Recognition of an ATP cone domain by a nanobody

A methionine projects from a helix of the ATP cone domain-containing protein of Fluviicoccus, offering its flexible, nonpolar side chain to a binder. The starting nanobody surrounds it with residues from the framework and all three binding loops, CDR1, CDR2 and CDR3. The structures and binding effects described here are computed, and experiments might show something different.

Target sequence: MTTPAIRLGPSTLRKRNGDTAAFDLNKIERAITAAGEGIDEFGPAMAWMLAHAVEVYLADLKELDTAQVQDMVEQQLMEAGYFRTARAFILQRERRRVERLTAGL

Starting nanobody: QVQLQESGGGLVQAGGSLRLSCAKSGRNVDLLVMGWFRQAPGKEREFVAAINWRTGSTNYADSVKGRFTILRDKGMNTAYLQMNSLEPEDTAVYYCAAIYWSYSSPKLKWFWGQGTQVTVSS

This is the structural model for those sequences.
């Protein structure tokens, strides 16, 4: 297991299909960065703060799944006032859900 | 209610140093991230530095890397910004910010201090 350079939170994440995956703070940070820059609302520094706030909160949960991570990211974007980025994030999440349902049998 | 109190601002000559403090008081909450932002006259507020409260991991704006250091003292609920090699372009109002988790209203909350003036003369 690779520990992210910046945190020591939860090691694993339970996916919707029941599988276990490594928790990767850098992946969350990159996703938030891409969303903020794509909307032109914020850059990597703010994305760092949002990702780390999400990570610290999540580190206290006994069990963690992908939906909880995504829910928290969306809430944090809205709390920070990045409403256009939050909307884009929610729509992308829904598009991916639909794609999984239509592809994954 | 959570409150953030900045201190340590003032007037300094270029090349000098200052240390800002940001103390959290009020309700006992789970602090997650603390950081510093600044706003110069006629400019937008910009990120300076932040620290993950649990791990101590830090992030800096490119313009301050190598000159500024953010530190935390968890026992005092205080973040510090050590500012060295100050330049006139660092002149701004410096704001402390914190993100915390509220169990009574289960969501992440942003709080801002009132700001402290830093003026760097040439």
């Amino acid at each position: 297991m690779t520990t992210p350079a910046i945190r020591l939170g939860p090691s694993t994440l339970r996916k919707r299909n029941g599988d276990t995956a490594a928790f990767d703070l850098n992946k969350i940070e990159r996703a938030i960065t891409a969303a903020g820059e794509g909307i032109d609302e914020f850059g990597p520094a703010m994305a760092w703060m949002l990702a780390h706030a999400v990570e610290v909160y999540l580190a206290d949960l006994k069990e963690l799944d992908t939906a909880q991570v995504q829910d928290m990211v969306e809430q944090q974007l809205m709390e920070a006032g990045y409403f256009r980025t939050a909307r884009a994030f929610i729509l992308q999440r829904e598009r991916r859900r639909v794609e999984r349902l239509t592809a994954g049998l | 209610q959570v409150q953030l109190q900045e201190s340590g601002g003032g007037l300094v000559q270029a090349g000098g140093s200052l240390r800002l403090s940001c103390a959290k008081s009020g309700r006992n909450v789970d602090l997650l991230v603390m950081g510093w932002f600044r706003q110069a006259p006629g400019k937008e507020r910009e990120f300076v530095a932040a620290i993950n409260w649990r791990t101590g991991s830090t992030n800096y704006a490119d313009s301050v890397k190598g000159r500024f250091t953010i530190l935390r003292d968890k026992g005092m609920n205080t973040a510090y910004l050590q500012m060295n090699s100050l330049e006139p372009e660092d002149t701004a109002v410096y704001y402390c910010a914190a993100i915390y988790w509220s169990y009574s209203s289960p969501k992440l909350k942003w709080f801002w201090g009132q700001g402290t003036q830093v003026t760097v003369s040439s």

Numbering runs sequentially along each chain, without an antibody scheme, which makes the methionine target Met49. Each mutant is built on and compared with the incumbent, the best design so far, and its mutations are kept only if it replaces that design.

I99M, in CDR3, is predicted to weaken binding. Binder Ile99 rests against target Met49 and Ala53, whereas the mutant cannot be placed reliably on the target. A branched side chain may fill this spot better than a flexible one, though there are no new contacts to confirm it.

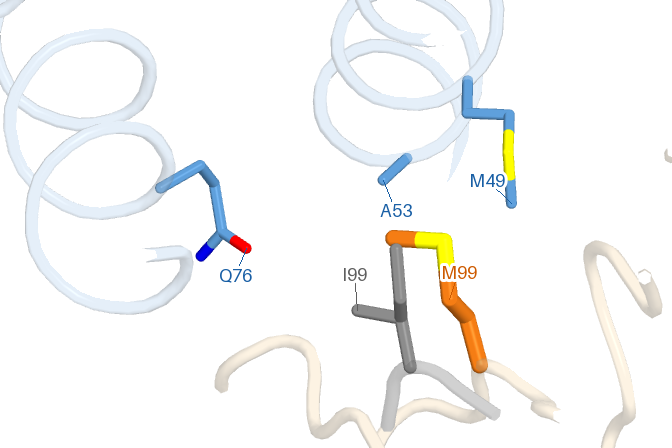
I99M beside target Met49, Ala53 and Gln76, with the old side chain gray, the new one orange and target residues blue. Dashes in these pictures mark polar contacts in a single prediction; a bond that most other predictions lack is treated as absent in the text.

T58D/W101L leaves predicted affinity about level. Position 58 in CDR2 only grazes target Trp48 with either residue. In CDR3, leucine keeps the tryptophan's contact with target Tyr57 but loses Met72, suggesting that the large ring is dispensable.

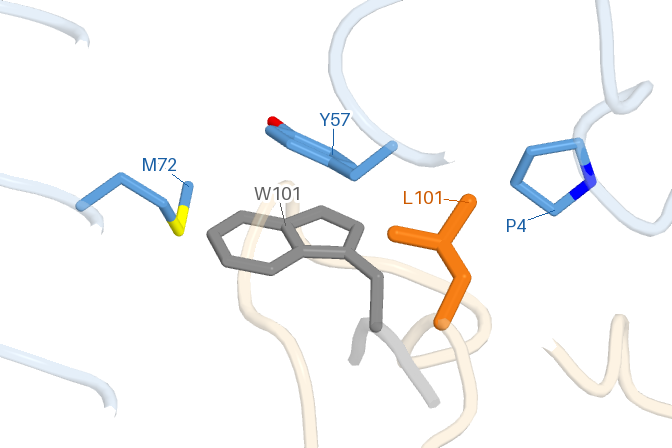
W101L with target Pro4, Tyr57 and Met72.

W110F is predicted to strengthen binding greatly, and the mutant becomes the incumbent. The CDR3 tryptophan touches target Met46, Met49 and Ala80, while phenylalanine retains only Met46. Binder Ile99 gains target Leu50, although binder Thr55 and Leu108 lose target Arg7 and Ala53, respectively. The smaller ring may let the loop settle more comfortably against this nonpolar patch.

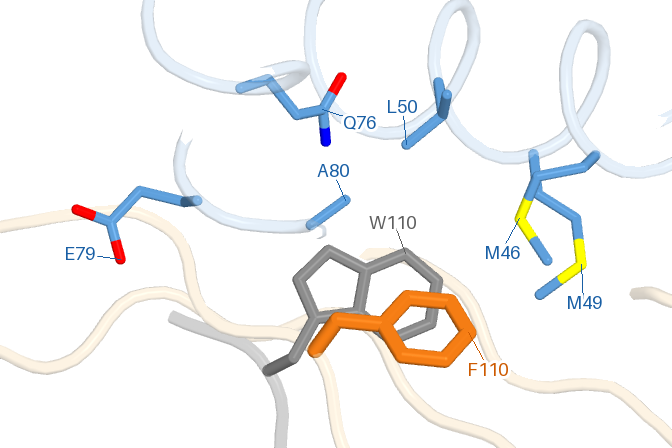
W110F among target Met46, Met49, Leu50 and Ala80.

L32M/T55D is predicted to be tolerated, without benefit. In CDR1, methionine covers target Ala53, Val56 and Tyr57 just as leucine does. In CDR2, aspartate gives up the threonine's contact with target Ile6, apparently a minor one.

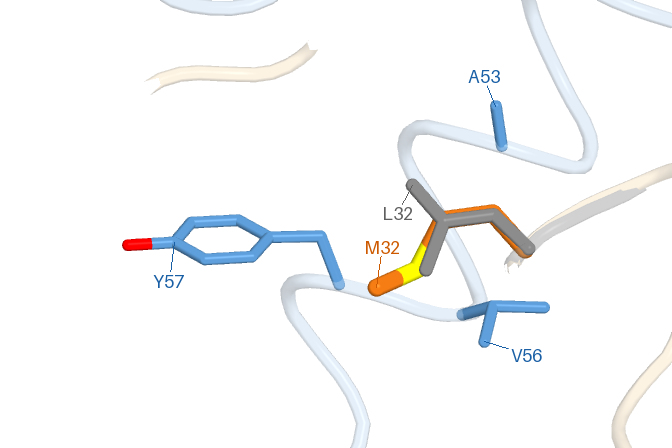
L32M against target Ala53, Val56 and Tyr57.

With N52Q/F110Y, predicted affinity falls sharply. In the incumbent, Asn52 of CDR2 hydrogen-bonds to target His52 and Glu55, and Phe110 lies against target Met46. The mutant has no dependable modelled arrangement. A longer amide could miss its partners, or the added hydroxyl could suit the nonpolar patch poorly, and the two cannot be separated.

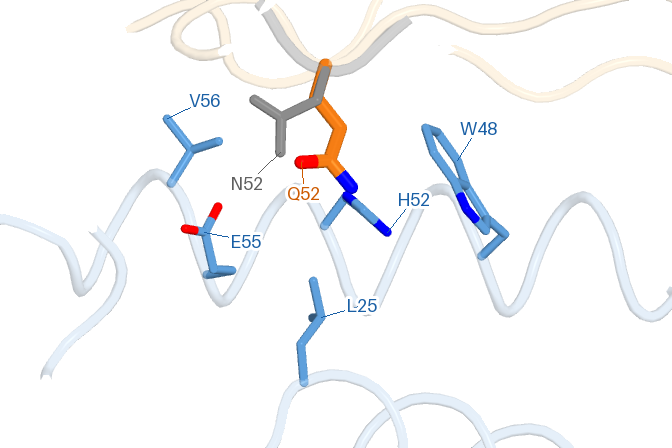
N52Q, laid onto the earlier design's pose, with target Trp48, His52, Glu55 and Val56.

L32F/T55K is predicted to be very damaging. Phenylalanine meets the same target residues as leucine, and position 55 trades target Ile6 for a salt bridge with Glu55. Binder Leu108 gains target Ala53, while binder Arg54 loses target Ala59. These contacts do not explain so large a loss, though crowding by the ring or competition with Arg54 for Glu55 is possible.

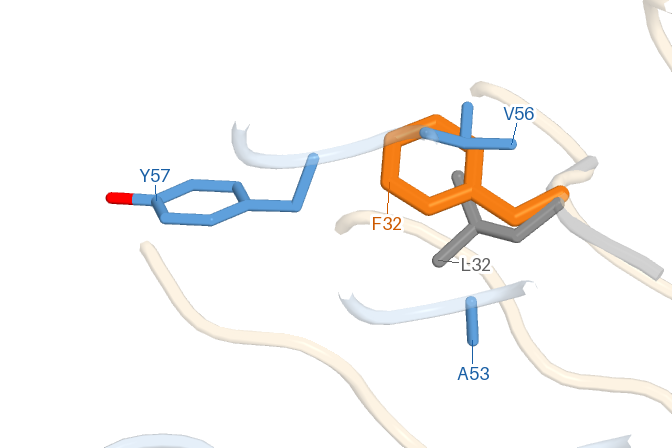
L32F against target Ala53, Val56 and Tyr57.

N52A lowers predicted affinity. Alanine still touches target His52 but cannot make the asparagine's hydrogen bonds to His52 and Glu55, and binder Arg54 loses target Ala59. Because the mutation stands alone, it supports a real role for the amide.

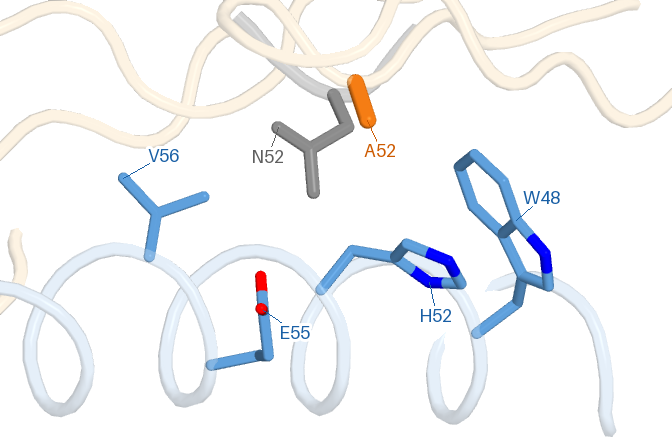
N52A near target Trp48, His52, Glu55 and Val56.

D30R/L108Q is predicted to be advantageous, and both mutations are carried forward. Asp30 in CDR1 has no lasting partner, whereas arginine hydrogen-bonds to the backbone of target Val56 and Tyr57, lies against Tyr57 and forms a salt bridge with Asp60. In CDR3, glutamine keeps the leucine's contact with target Met72, loses Tyr57 and replaces packing against Gln76 with a hydrogen bond. Either set of polar interactions could supply the gain.

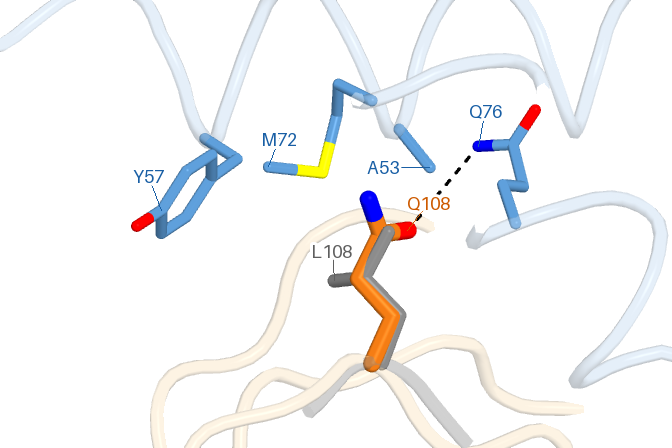
L108Q with target Ala53, Tyr57, Met72 and Gln76.

V33L/S57G is predicted to weaken binding severely. Val33 in CDR1 sits against target Met49, His52 and Ala53, while Ser57 in CDR2 only brushes target Trp48 and His52. The mutant's placement is uncertain. Leucine may be too large for the center of the interface, or glycine may loosen CDR2.

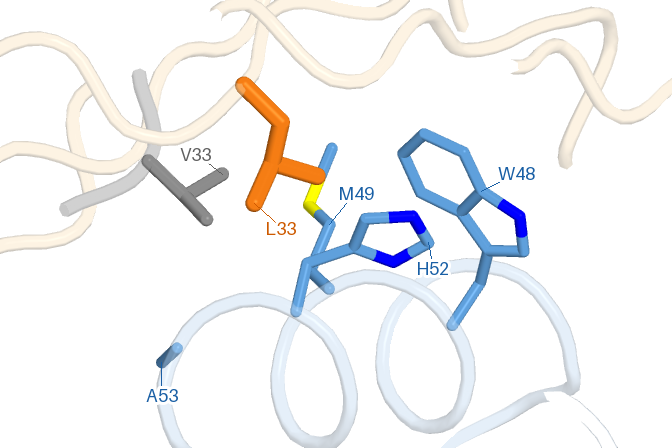
V33L facing target Trp48, Met49, His52 and Ala53.

With S57I/Q108I, predicted affinity rises, giving a new incumbent. Ile57, like the serine, makes only glancing contact. Ile108 gives up the hydrogen bond but nestles against target Met72, Gln75 and Gln76, while binder Phe110 gains target Ala80 and framework Trp112 gains target Met46. Closer packing around CDR3 is a plausible cause, although neither mutation is tested alone.

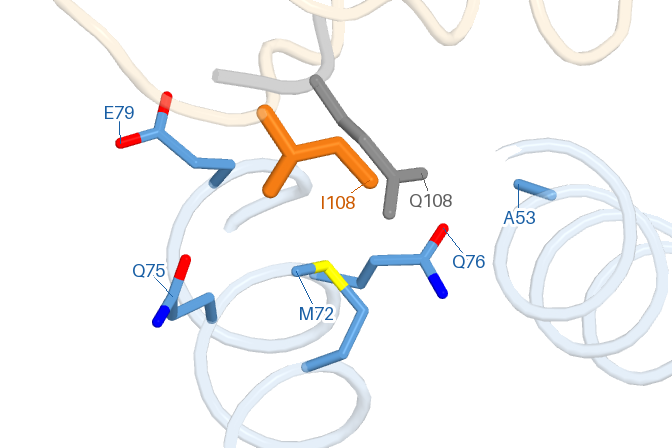
Q108I among target Met72, Gln75, Gln76 and Glu79.

I99Y is predicted to be damaging. Tyrosine keeps the isoleucine's contacts with target Met49, Leu50 and Ala53 and adds a hydrogen bond to Gln76. However, binder Ile108, Phe110 and Trp112 lose target Gln75, Ala80 and Met46, respectively. The ring seems to win its hydrogen bond by displacing its neighbors.

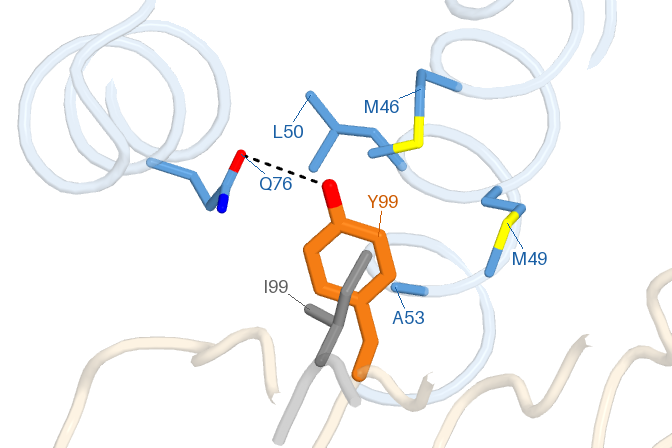
I99Y with target Met49, Leu50, Ala53 and Gln76.

R30I/I108V makes little difference to predicted affinity. Valine preserves the contacts with target Met72, Gln75 and Gln76, but Ile30 loses all of the arginine's interactions. Those may be worth less than they appear, as is common for polar contacts competing with water, or valine may offset their loss.

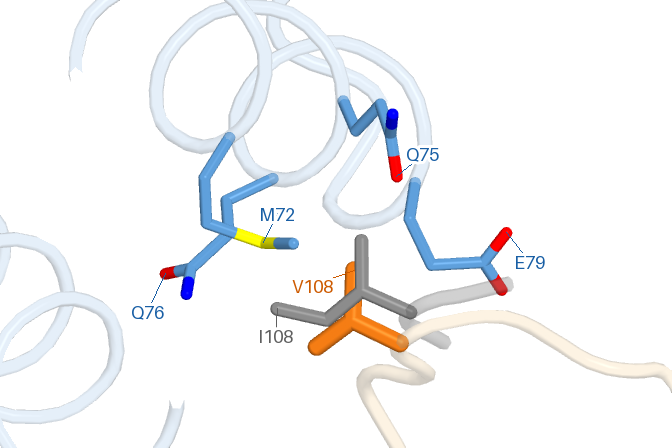
I108V among target Met72, Gln75, Gln76 and Glu79.

Predicted affinity falls with N52S/N59F. Serine appears too short to keep the hydrogen bonds to target His52 and Glu55. At CDR2 position 59, phenylalanine retains target Trp48 and adds Ala45, while binder Ile108 and Trp112 lose target Gln75 and Met46. The result agrees with N52A, although Phe59 may share responsibility.

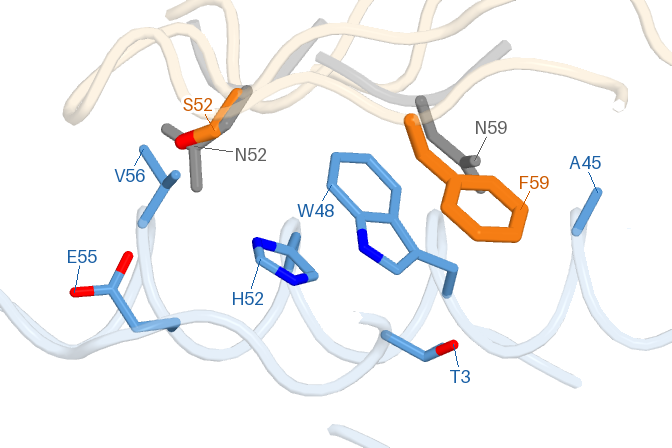
N52S/N59F with target Ala45, Trp48, His52 and Glu55.

A50V/F110N is predicted to weaken binding greatly. Position 50 in CDR2 touches target Trp48 and Met49 with either residue. Asn110 keeps target Ala80 but loses Met46 and Glu79. Binder Phe37 and Trp112 also leave Met46, and Ile108 leaves target Gln75. Uncovering Met46 is a likely cost, and the bulkier valine may add another.

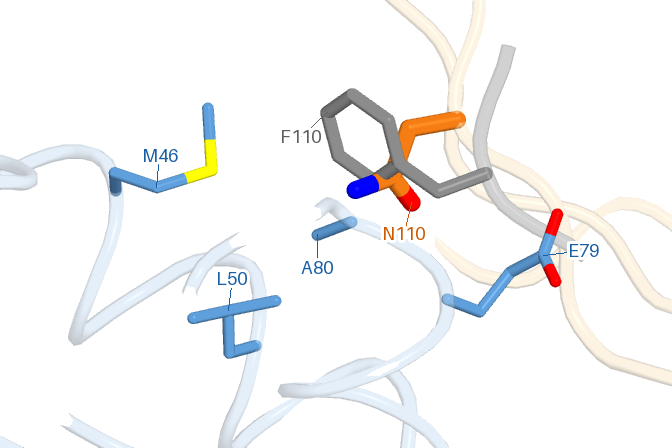
F110N beside target Met46, Leu50, Glu79 and Ala80.

L32V/I99V brings a steep fall in predicted affinity. Val32 exchanges target Tyr57 for His52, and Val99 loses target Leu50 and Ala53 and scarcely reaches Met49. Binder Val33 and Ala50 also lose contacts with this helix, while Phe47, Ile57 and Phe110 gain some. Shortening both side chains may leave the core underfilled and shift the nanobody.

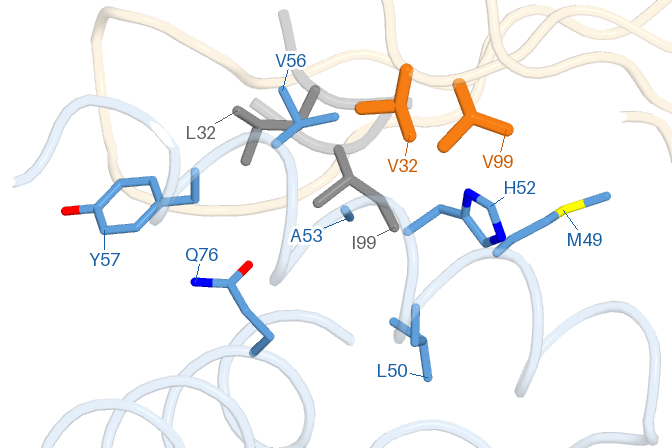
L32V/I99V along target Met49, Leu50, His52, Ala53 and Tyr57.

S104D is predicted to be neutral. Neither residue at this CDR3 position holds a contact with the target, which probably explains why the added charge matters little.

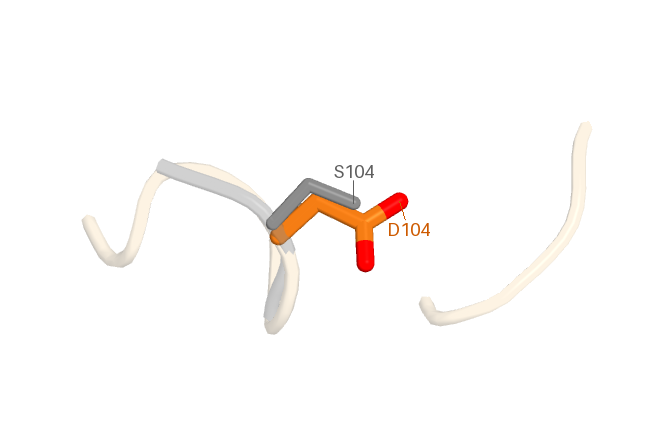
S104D, with no target residue close enough to be drawn.

G56A leaves predicted binding essentially unchanged. This CDR2 position has no persistent target partner before or after, and the loop appears to accommodate the methyl group.

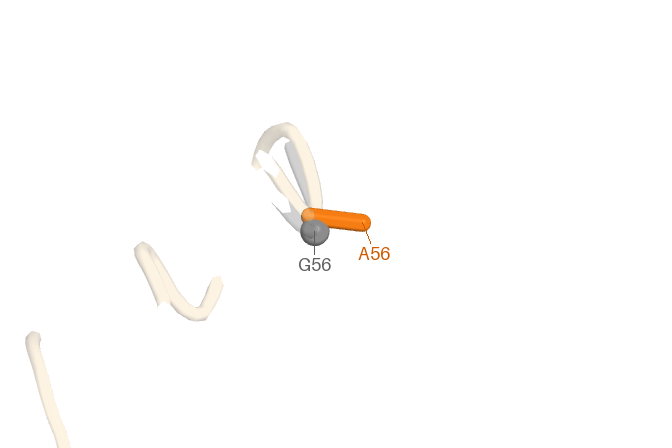
G56A, with no target residue within drawing range.

R54Q/A97T is predicted to be tolerated, and the incumbent stays. In CDR2, glutamine keeps target Val56 but loses the arginine's salt bridge with Glu55, its hydrogen bond to the Leu8 backbone and its contacts with Arg7 and Ala59. Position 97 in CDR3 skims target Met49 either way, and binder Arg30 gains packing against target Val56. Unless these changes compensate, Arg54 contributes less than its contacts suggest.

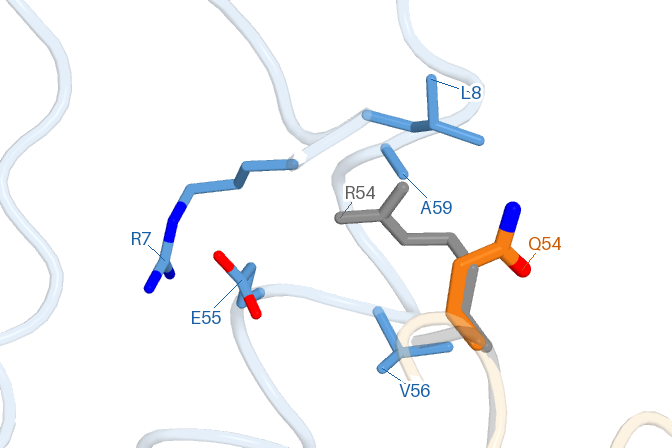
R54Q with target Arg7, Leu8, Glu55, Val56 and Ala59.

The best design overall is D30R/S57I/L108I/W110F relative to the starting nanobody, and it is predicted to bind far more strongly, with a confidently modelled interface.

Final nanobody: QVQLQESGGGLVQAGGSLRLSCAKSGRNVRLLVMGWFRQAPGKEREFVAAINWRTGITNYADSVKGRFTILRDKGMNTAYLQMNSLEPEDTAVYYCAAIYWSYSSPKIKFFWGQGTQVTVSS

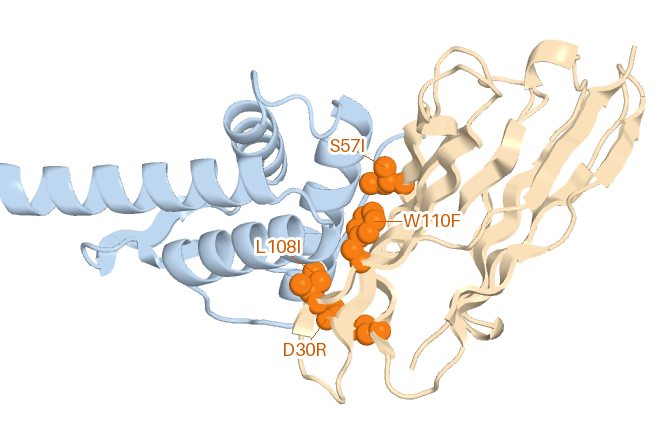
The final complex, with the target pale blue, the binder pale orange and side chains that differ from the start as orange spheres.

The predictions favor a closely fitted nonpolar surface over the target helix from Met46 to Tyr57. The clearest preferences in the binder are phenylalanine over tryptophan at 110, isoleucine over methionine or tyrosine at 99, and asparagine at 52 to hydrogen-bond with target His52 and Glu55. Paired mutations suggest, less firmly, leucine or methionine at 32, valine at 33, alanine at 50, and isoleucine or valine at 108 against target Met72, Gln75 and Gln76. The binder's arginines at 30 and 54 appear replaceable, and positions 56 and 104 allow some freedom. The predictions disfavor enlarging or trimming the fitted core residues and, with less certainty, placing polar groups at 110. An added hydrogen bond or salt bridge is a poor guide to predicted affinity unless the surrounding packing survives.